Q: The target is shikimate kinase from Planctomycetota.

Target sequence: MSQPATDHGRPTTDRLFLMGYRGTGKSTVARLVAEGLDWEHVDADDEVERVAGKAIRDLFAEQGEPAFRDLEERVVAELALRQKTVVALGGGAVLRPANRECLKQAGPVVWLTAAPDTIAKRLEQDASTASRRPSLTGGSVLEEIVEVLAVREPLYRECATLVVDTEGKSAPQVAAEILSNLTHA

Starting minibinder: MSEEEFRRRVRRALRKIFREILKERFGYEVSREEDELIEAAVDLIEEDPEAAREFAEIVSGFADSLNQARDPEEAREFARRAFERIRRALERRR

The predicted pose of the binder on its target:
Amino acid sequence: MSQPATDHGRPTTDRLFLMGYRGTGKSTVARLVAEGLDWEHVDADDEVERVAGKAIRDLFAEQGEPAFRDLEERVVAELALRQKTVVALGGGAVLRPANRECLKQAGPVVWLTAAPDTIAKRLEQDASTASRRPSLTGGSVLEEIVEVLAVREPLYRECATLVVDTEGKSAPQVAAEILSNLTHA
Amino acid sequence: MSEEEFRRRVRRALRKIFREILKERFGYEVSREEDELIEAAVDLIEEDPEAAREFAEIVSGFADSLNQARDPEEAREFARRAFERIRRALERRR
Repeated sequence: MSQPATDHGRPTTDRLFLMGYRGTGKSTVARLVAEGLDWEHVDADDEVERVAGKAIRDLFAEQGEPAFRDLEERVVAELALRQKTVVALGGGAVLRPANRECLKQAGPVVWLTAAPDTIAKRLEQDASTASRRPSLTGGSVLEEIVEVLAVREPLYRECATLVVDTEGKSAPQVAAEILSNLTHA
Repeated sequence: MSEEEFRRRVRRALRKIFREILKERFGYEVSREEDELIEAAVDLIEEDPEAAREFAEIVSGFADSLNQARDPEEAREFARRAFERIRRALERRR
């Protein structure tokens, strides 16, 4: 193993969080970064569904958004204790102050960004599966909702250790950029 | 983002989701009382950074709820709950 600086090729932490809107490719990037580190990867929304025993949309319908947030908070706290794990956070995980404090302590946290138009287009692709979160209708509403969600940006910035723009980049390119920043070249 | 720019975005987002999106996509006619809550929230955001952050959380959480709604009736129920959160937030700040 090379040893020119002990931080070359080695991460400075045992865990990593990715945050951002759903259309930024968080889950794919998380998987690729984890592969590069020989770590595990977890999607926090998948974990919420596993603990709840039901789909997130069913949780919203039956118990409401606050119940989802309560469960999400528990999941984030548990994931923050894991080692050698890359976590893709739900887009709204930063809404709870407890989660923001948890992430800042457990870090580092990578904020994946894209233009609202790009996010809306990617969400249209995901909506065709309808397996996790059904689309409301039409692409123009998705773009308008993404613009509303921009109010989350200060919360993302509060938590972010690193900001990576995904515009015009493939998931492997984004993962490589993250890996490079985790291992001081 | 400056604090002033953030407050502008929160005000715009609050009006957009409750007046435009909710009406156009879900047929939810905002009552006079609900419209007054929207404007009271907009006014408070202009003057209070903590209020702006709280309303950003309410608006953002409501957007997530709308994205999960299975039909217009669920969206309307989510809307009523969001207005109640706004009312309580306003009451705490009087």

A: All structures and binding outcomes here are computed predictions, not laboratory measurements.

Q: What does D64L do to the binder in the first round?

A: Predicted affinity is far lower. Asp64, in binder helix 3, lies against target Phe60 and forms salt bridges with target Arg69 and Arg152. With leucine, no reliable binding arrangement emerges, probably because a hydrocarbon cannot balance those positive charges. The starting design remains the current lead.

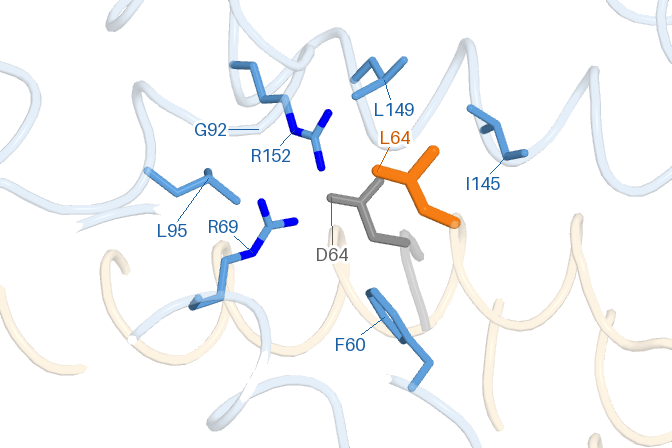
D64L near target Phe60, Arg69 and Arg152, with the old side chain gray, the new one orange and target residues blue. In every panel, a dashed line is a polar contact in that particular model; the text goes by what most predictions agree on, which may be fewer bonds.

Q: What about E77R, in helix 4?

A: Predicted affinity is essentially unchanged, so it is not kept. Binder Glu77 has no lasting contact with the target, and arginine only grazes target Ala61. The position seems too peripheral for a charge reversal to matter.

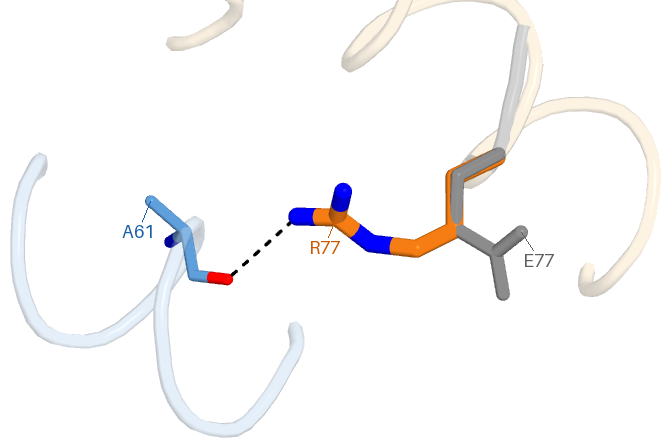
E77R beside target Ala61.

Q: And A56R, in helix 3?

A: It is predicted to weaken binding greatly. Binder Ala56 rests against target Val151, whereas the arginine variant cannot be placed with confidence. A long, charged side chain probably fits poorly where a methyl group meets a hydrophobic surface.

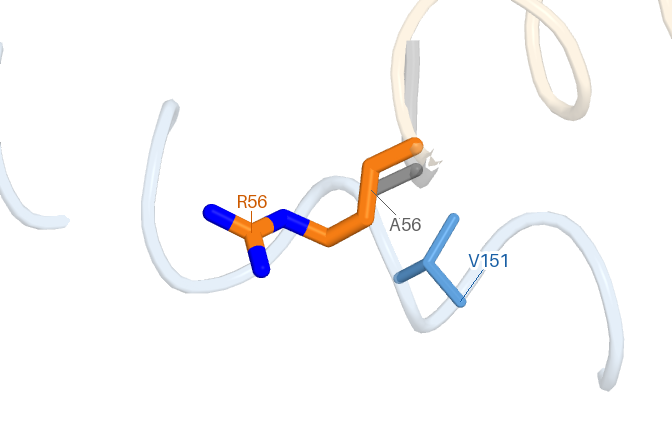
A56R, overlaid on the earlier pose, beside target Val151.

Q: How does S60Y+D64Y fare?

A: This is expected to be a much weaker binder. Binder Ser60, also in helix 3, touches target Leu95 and hydrogen-bonds to target Arg152, a partner of binder Asp64. The tyrosines add bulk and remove a negative charge, and no convincing complex results. Their separate effects cannot be read from this round.

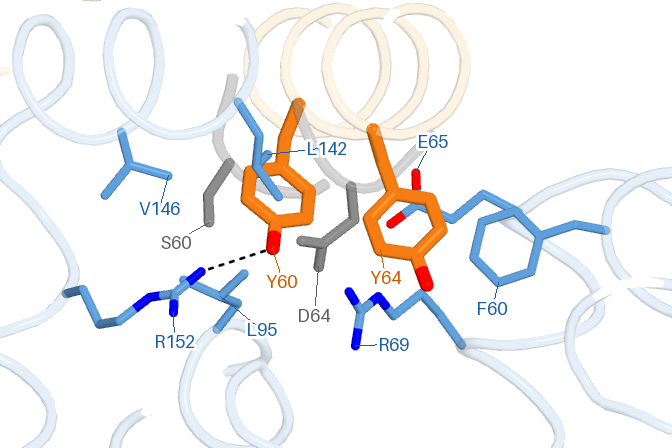
S60Y+D64Y among target Phe60, Arg69, Leu95 and Arg152.

Q: What happens with A56R+E57K?

A: The pair is predicted to impair binding severely. Besides changing the contact with target Val151, it puts a positive charge where binder Glu57 pairs with target Arg100. No dependable pose appears, but that is also true of A56R alone, so the lysine's share is unknown.

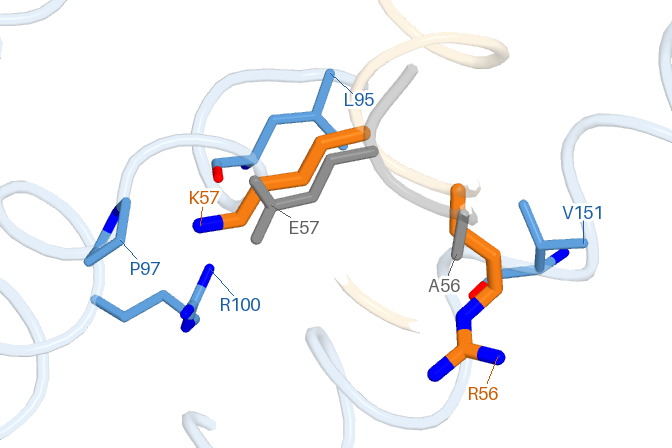
A56R+E57K, overlaid on the earlier pose, near target Arg100 and Val151.

Q: And S60Q?

A: Predicted affinity is much lower, and the binder's placement becomes uncertain. Glutamine can form hydrogen bonds, but it may be unable to reproduce serine's close fit against target Leu95 and Arg152.

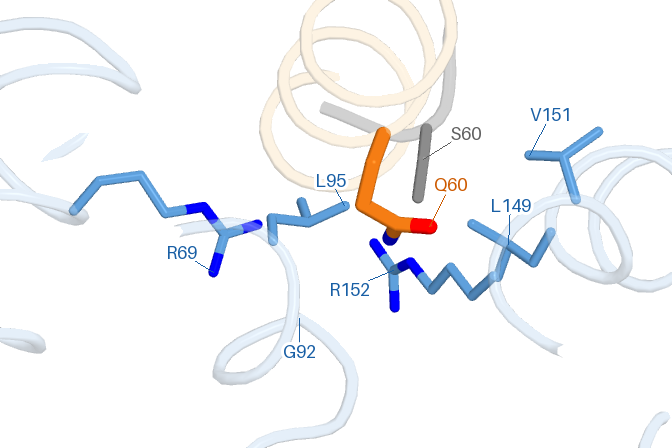
S60Q, overlaid on the earlier pose, near target Leu95 and Arg152.

Q: What comes of R9W+R70Y?

A: Binding is predicted to stay about the same, and neither substitution is kept. In helix 1, binder Arg9 trades its salt bridge with target Glu153 for tryptophan packing against target Ala150. In a loop, binder Arg70 pairs with target Asp58 but sits near the like-charged target Arg57; tyrosine instead leans on target Arg57 and Pro134. New packing may offset the lost charge pairs.

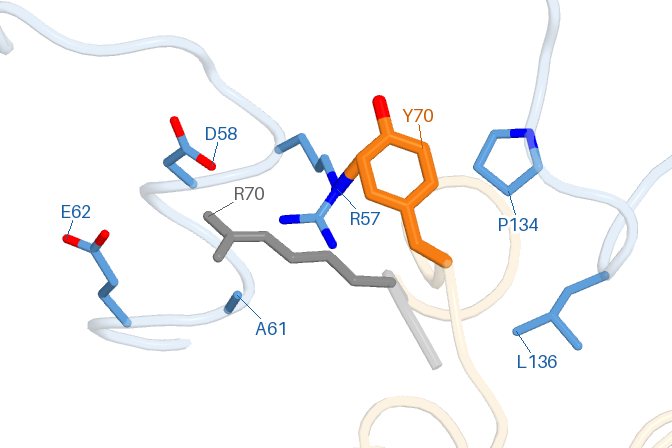
R70Y near target Arg57, Asp58 and Pro134.

Q: What about E57Q+Q68G?

A: Together they are expected to reduce affinity. Binder Gln57 only brushes target Leu95 and Arg100, losing the salt bridge. Further along helix 3, glycine gives up the packing of binder Gln68 against target Arg57 and Phe60, and may also loosen the helix. Either substitution could be responsible.

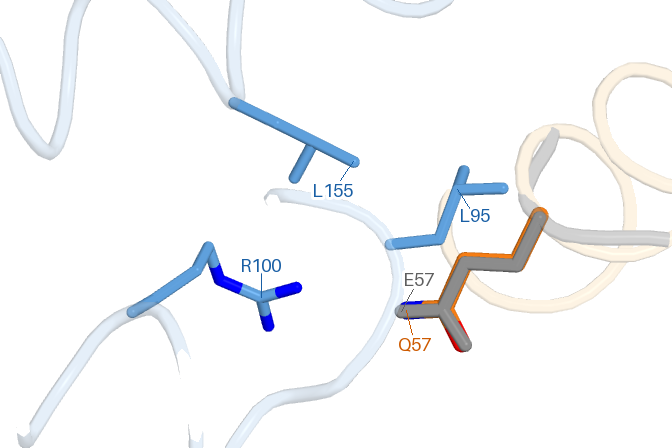
E57Q near target Leu95 and Arg100.

Q: How does I17L+S60E turn out?

A: It is predicted to weaken binding. The binder shifts, its residue 17 moves from target Val148 to Ile145, and its Arg9 loses the salt bridge to target Glu153. Binder Glu60 still touches target Leu95 and replaces serine's hydrogen bonding with a salt bridge to target Arg152. That attraction may explain why a pose survives here but not with the similarly sized glutamine, though I17L clouds the comparison.

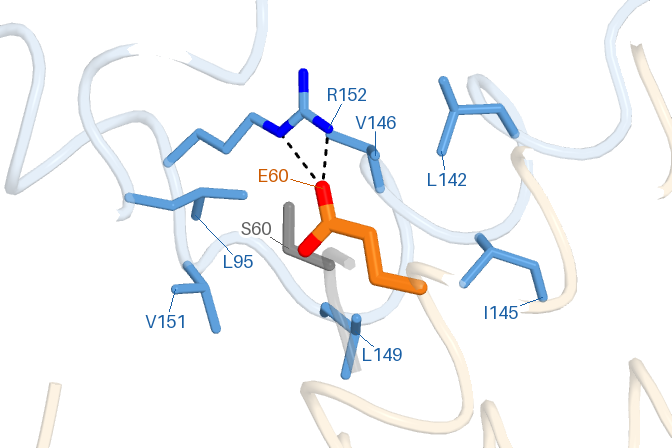
S60E near target Leu95, Val146 and Arg152.

Q: And D64Y by itself?

A: It is expected to reduce affinity sharply, with no credible pose. Like leucine, tyrosine cannot form salt bridges with target Arg69 and Arg152, which suggests that this site needs aspartate's charge more than extra hydrophobic surface.

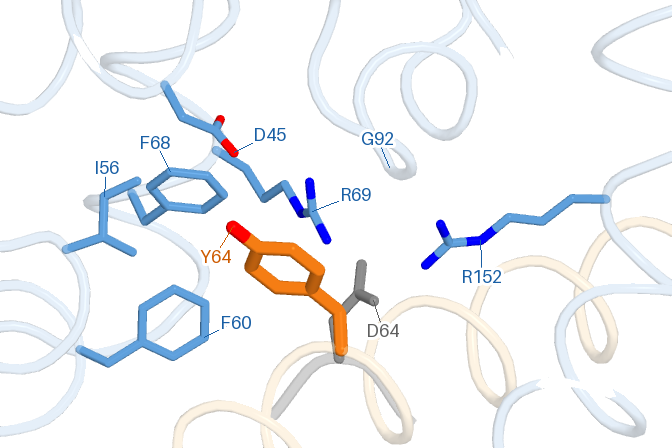
D64Y among target Phe60, Arg69 and Arg152.

Q: What does N67S do, in helix 3?

A: Predicted affinity hardly moves, so the starting design is still the current lead. Binder Asn67 skims target Arg22, Arg133, Leu136 and Leu142. Serine hydrogen-bonds to that Arg22, which also gains a salt bridge with binder Asp64. However, some packing against target Phe60 and Arg57 is lost, perhaps cancelling the gains.

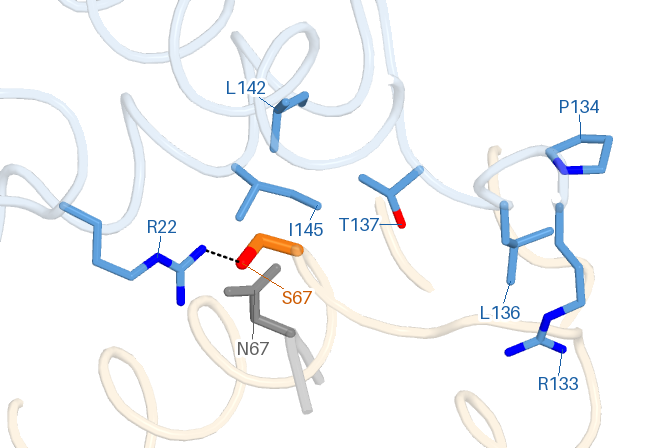
N67S near target Arg22, Arg133 and Leu136.

Q: And A63L, in the same helix?

A: It is predicted to improve binding, and the variant becomes the current lead. Binder Ala63 touches target Leu149, while leucine meets target Glu144 and Val148 in a shifted pose. Binder Arg9 gains a hydrogen bond to the backbone of target Ala150, and binder Arg12 pairs with target Glu147. Binder Glu24 moves away from the like-charged target Glu144, although some helix 1 packing is lost. The benefit may owe as much to repositioning as to leucine's own contacts.

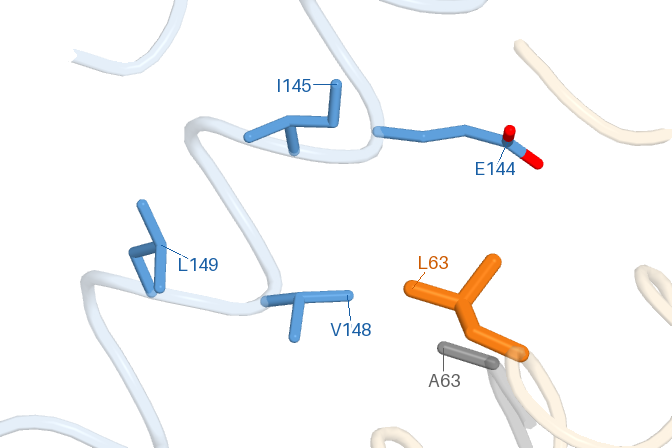
A63L near target Glu144, Val148 and Leu149.

Q: What follows from S60D+L63A?

A: Predicted affinity is far lower than the current lead's. Binder Asp60 forms a salt bridge with target Arg152 in place of serine's hydrogen bonding, while binder Ala63 scarcely reaches target Ile145 and Val148. The substitutions are not separated here, but again an acid seems a poor replacement for serine.

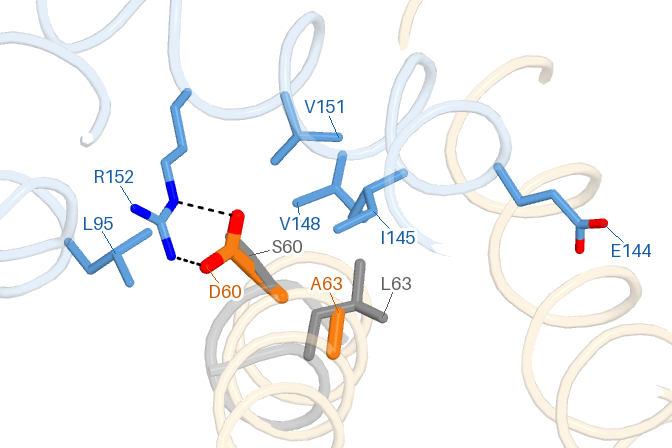
S60D+L63A near target Leu95, Val148 and Arg152.

Q: How about I21T+S65K?

A: A much weaker binder is expected, with no well-defined complex. In the current lead, binder Ile21 lies against target Glu143 and Glu144, and binder Ser65 against target Phe60. Threonine offers less packing surface and lysine may crowd the aromatic ring; either could do the damage.

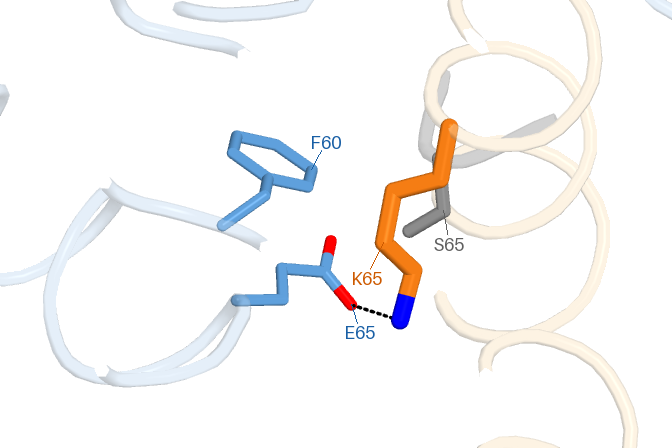
S65K near target Phe60 and Glu65.

Q: What does R25K+R70V give?

A: It is predicted to impair binding heavily. The salt bridges from binder Arg25 to target Glu144 and from binder Arg70 to target Asp58 disappear. In the shifted pose, lysine touches target Val141, valine touches target Arg133, and binder Lys16 loses its pairing with target Glu143. Keeping a positive charge at position 25 does not preserve the network in this combination.

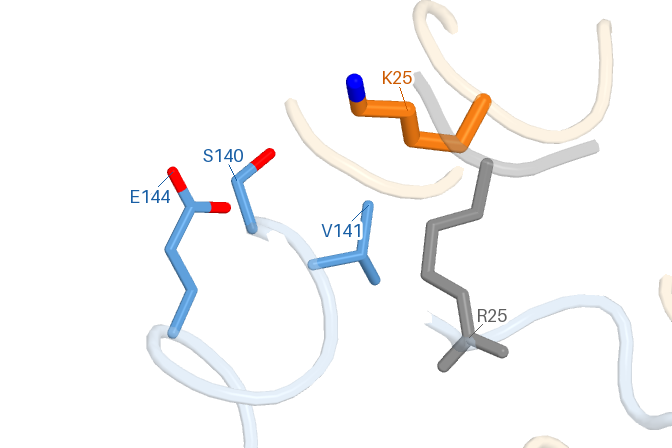
R25K near target Ser140, Val141 and Glu144.

Q: And K16R+L63A?

A: This is expected to enhance affinity, and it becomes the current lead. In helix 1, binder Lys16 touches target Glu143 and Glu147 but forms a salt bridge only with Glu143. Arginine pairs with Glu147 as well, plausibly because its broad guanidinium group can span the acids. Binder Ala63 makes only glancing contact with target Glu144 and Val148. Since it restores the original residue, K16R is now the sole difference from the start.

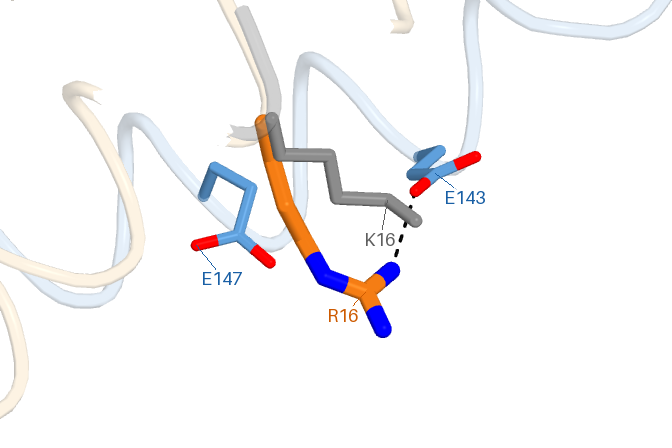
K16R beside target Glu143 and Glu147.

Q: What about M1V, at the binder's N-terminus?

A: Predicted affinity is much lower. Binder Met1 rests on target Pro154, while the shorter, branched valine finds no stable partner. Binder Arg12, Arg16 and Ile17 also lose interactions with target Glu147. Methionine may help seat helix 1, though its own contact hardly explains so large an effect.

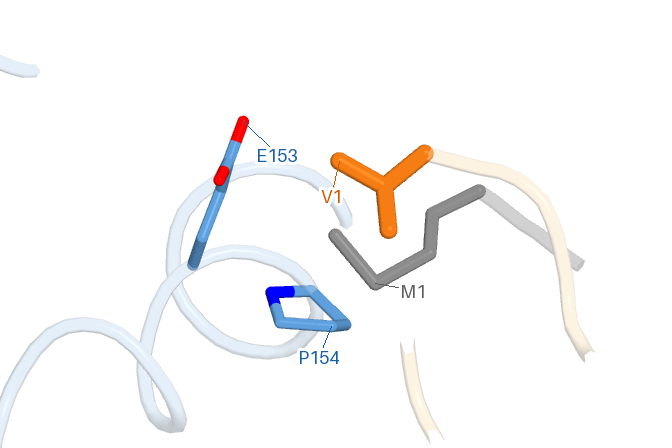
M1V near target Glu153 and Pro154.

Q: And S65A?

A: No real change in affinity is predicted, so serine stays. Alanine still lies against target Phe60, suggesting that the hydroxyl is dispensable. Nearby contacts with target Phe60, Ala61 and Pro66 are lost at little apparent cost.

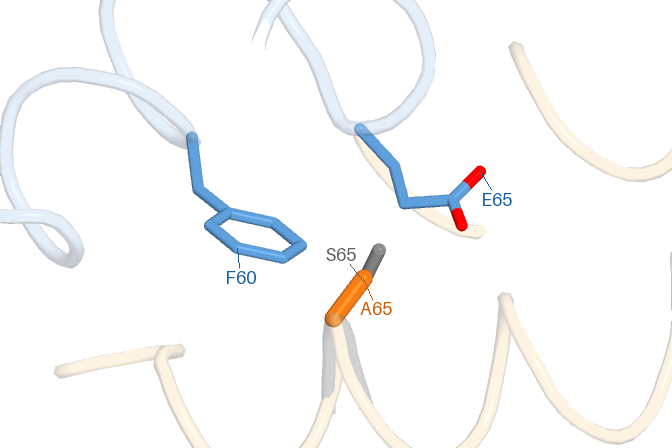
S65A near target Phe60 and Glu65.

Q: Which design comes out best overall?

A: The starting design with K16R alone, which is expected to be a far stronger binder than the original.

Final sequence: MSEEEFRRRVRRALRRIFREILKERFGYEVSREEDELIEAAVDLIEEDPEAAREFAEIVSGFADSLNQARDPEEAREFARRAFERIRRALERRR

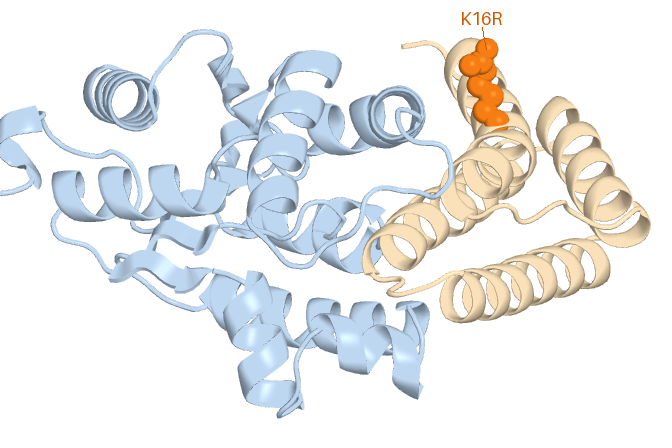
The final complex, with the target pale blue, the binder pale orange and K16R as orange spheres.

Q: What does this target want from a binder?

A: The predictions favor matching charges on neighboring patches. Helix 1 presents positive side chains to the target's acids: binder Arg16 to target Glu143 and Glu147, supported by binder Arg12 at target Glu147 and binder Arg25 at target Glu144. Helix 3 meets the target's arginines, with binder Asp64 pairing with target Arg69 and Arg152, and binder Ser60 hydrogen-bonding to that same Arg152.

Around these, they favor small residues at binder positions 56 and 65, and binder Met1 against target Pro154. Binder Ile21, Glu57 and Gln68 look worth keeping, although, as with Arg25, the evidence comes from paired substitutions. Leucine at binder position 63 helps the starting design but is untested alongside Arg16. Binder positions 67 and 77 tolerate the changes tried, as do 9 and 70 when both become aromatic.

The predictions argue against hydrophobic replacements for binder Asp64, arginine at 56, valine at 1, and exchanging Ser60 for anything tried here, even an acid that gains a salt bridge.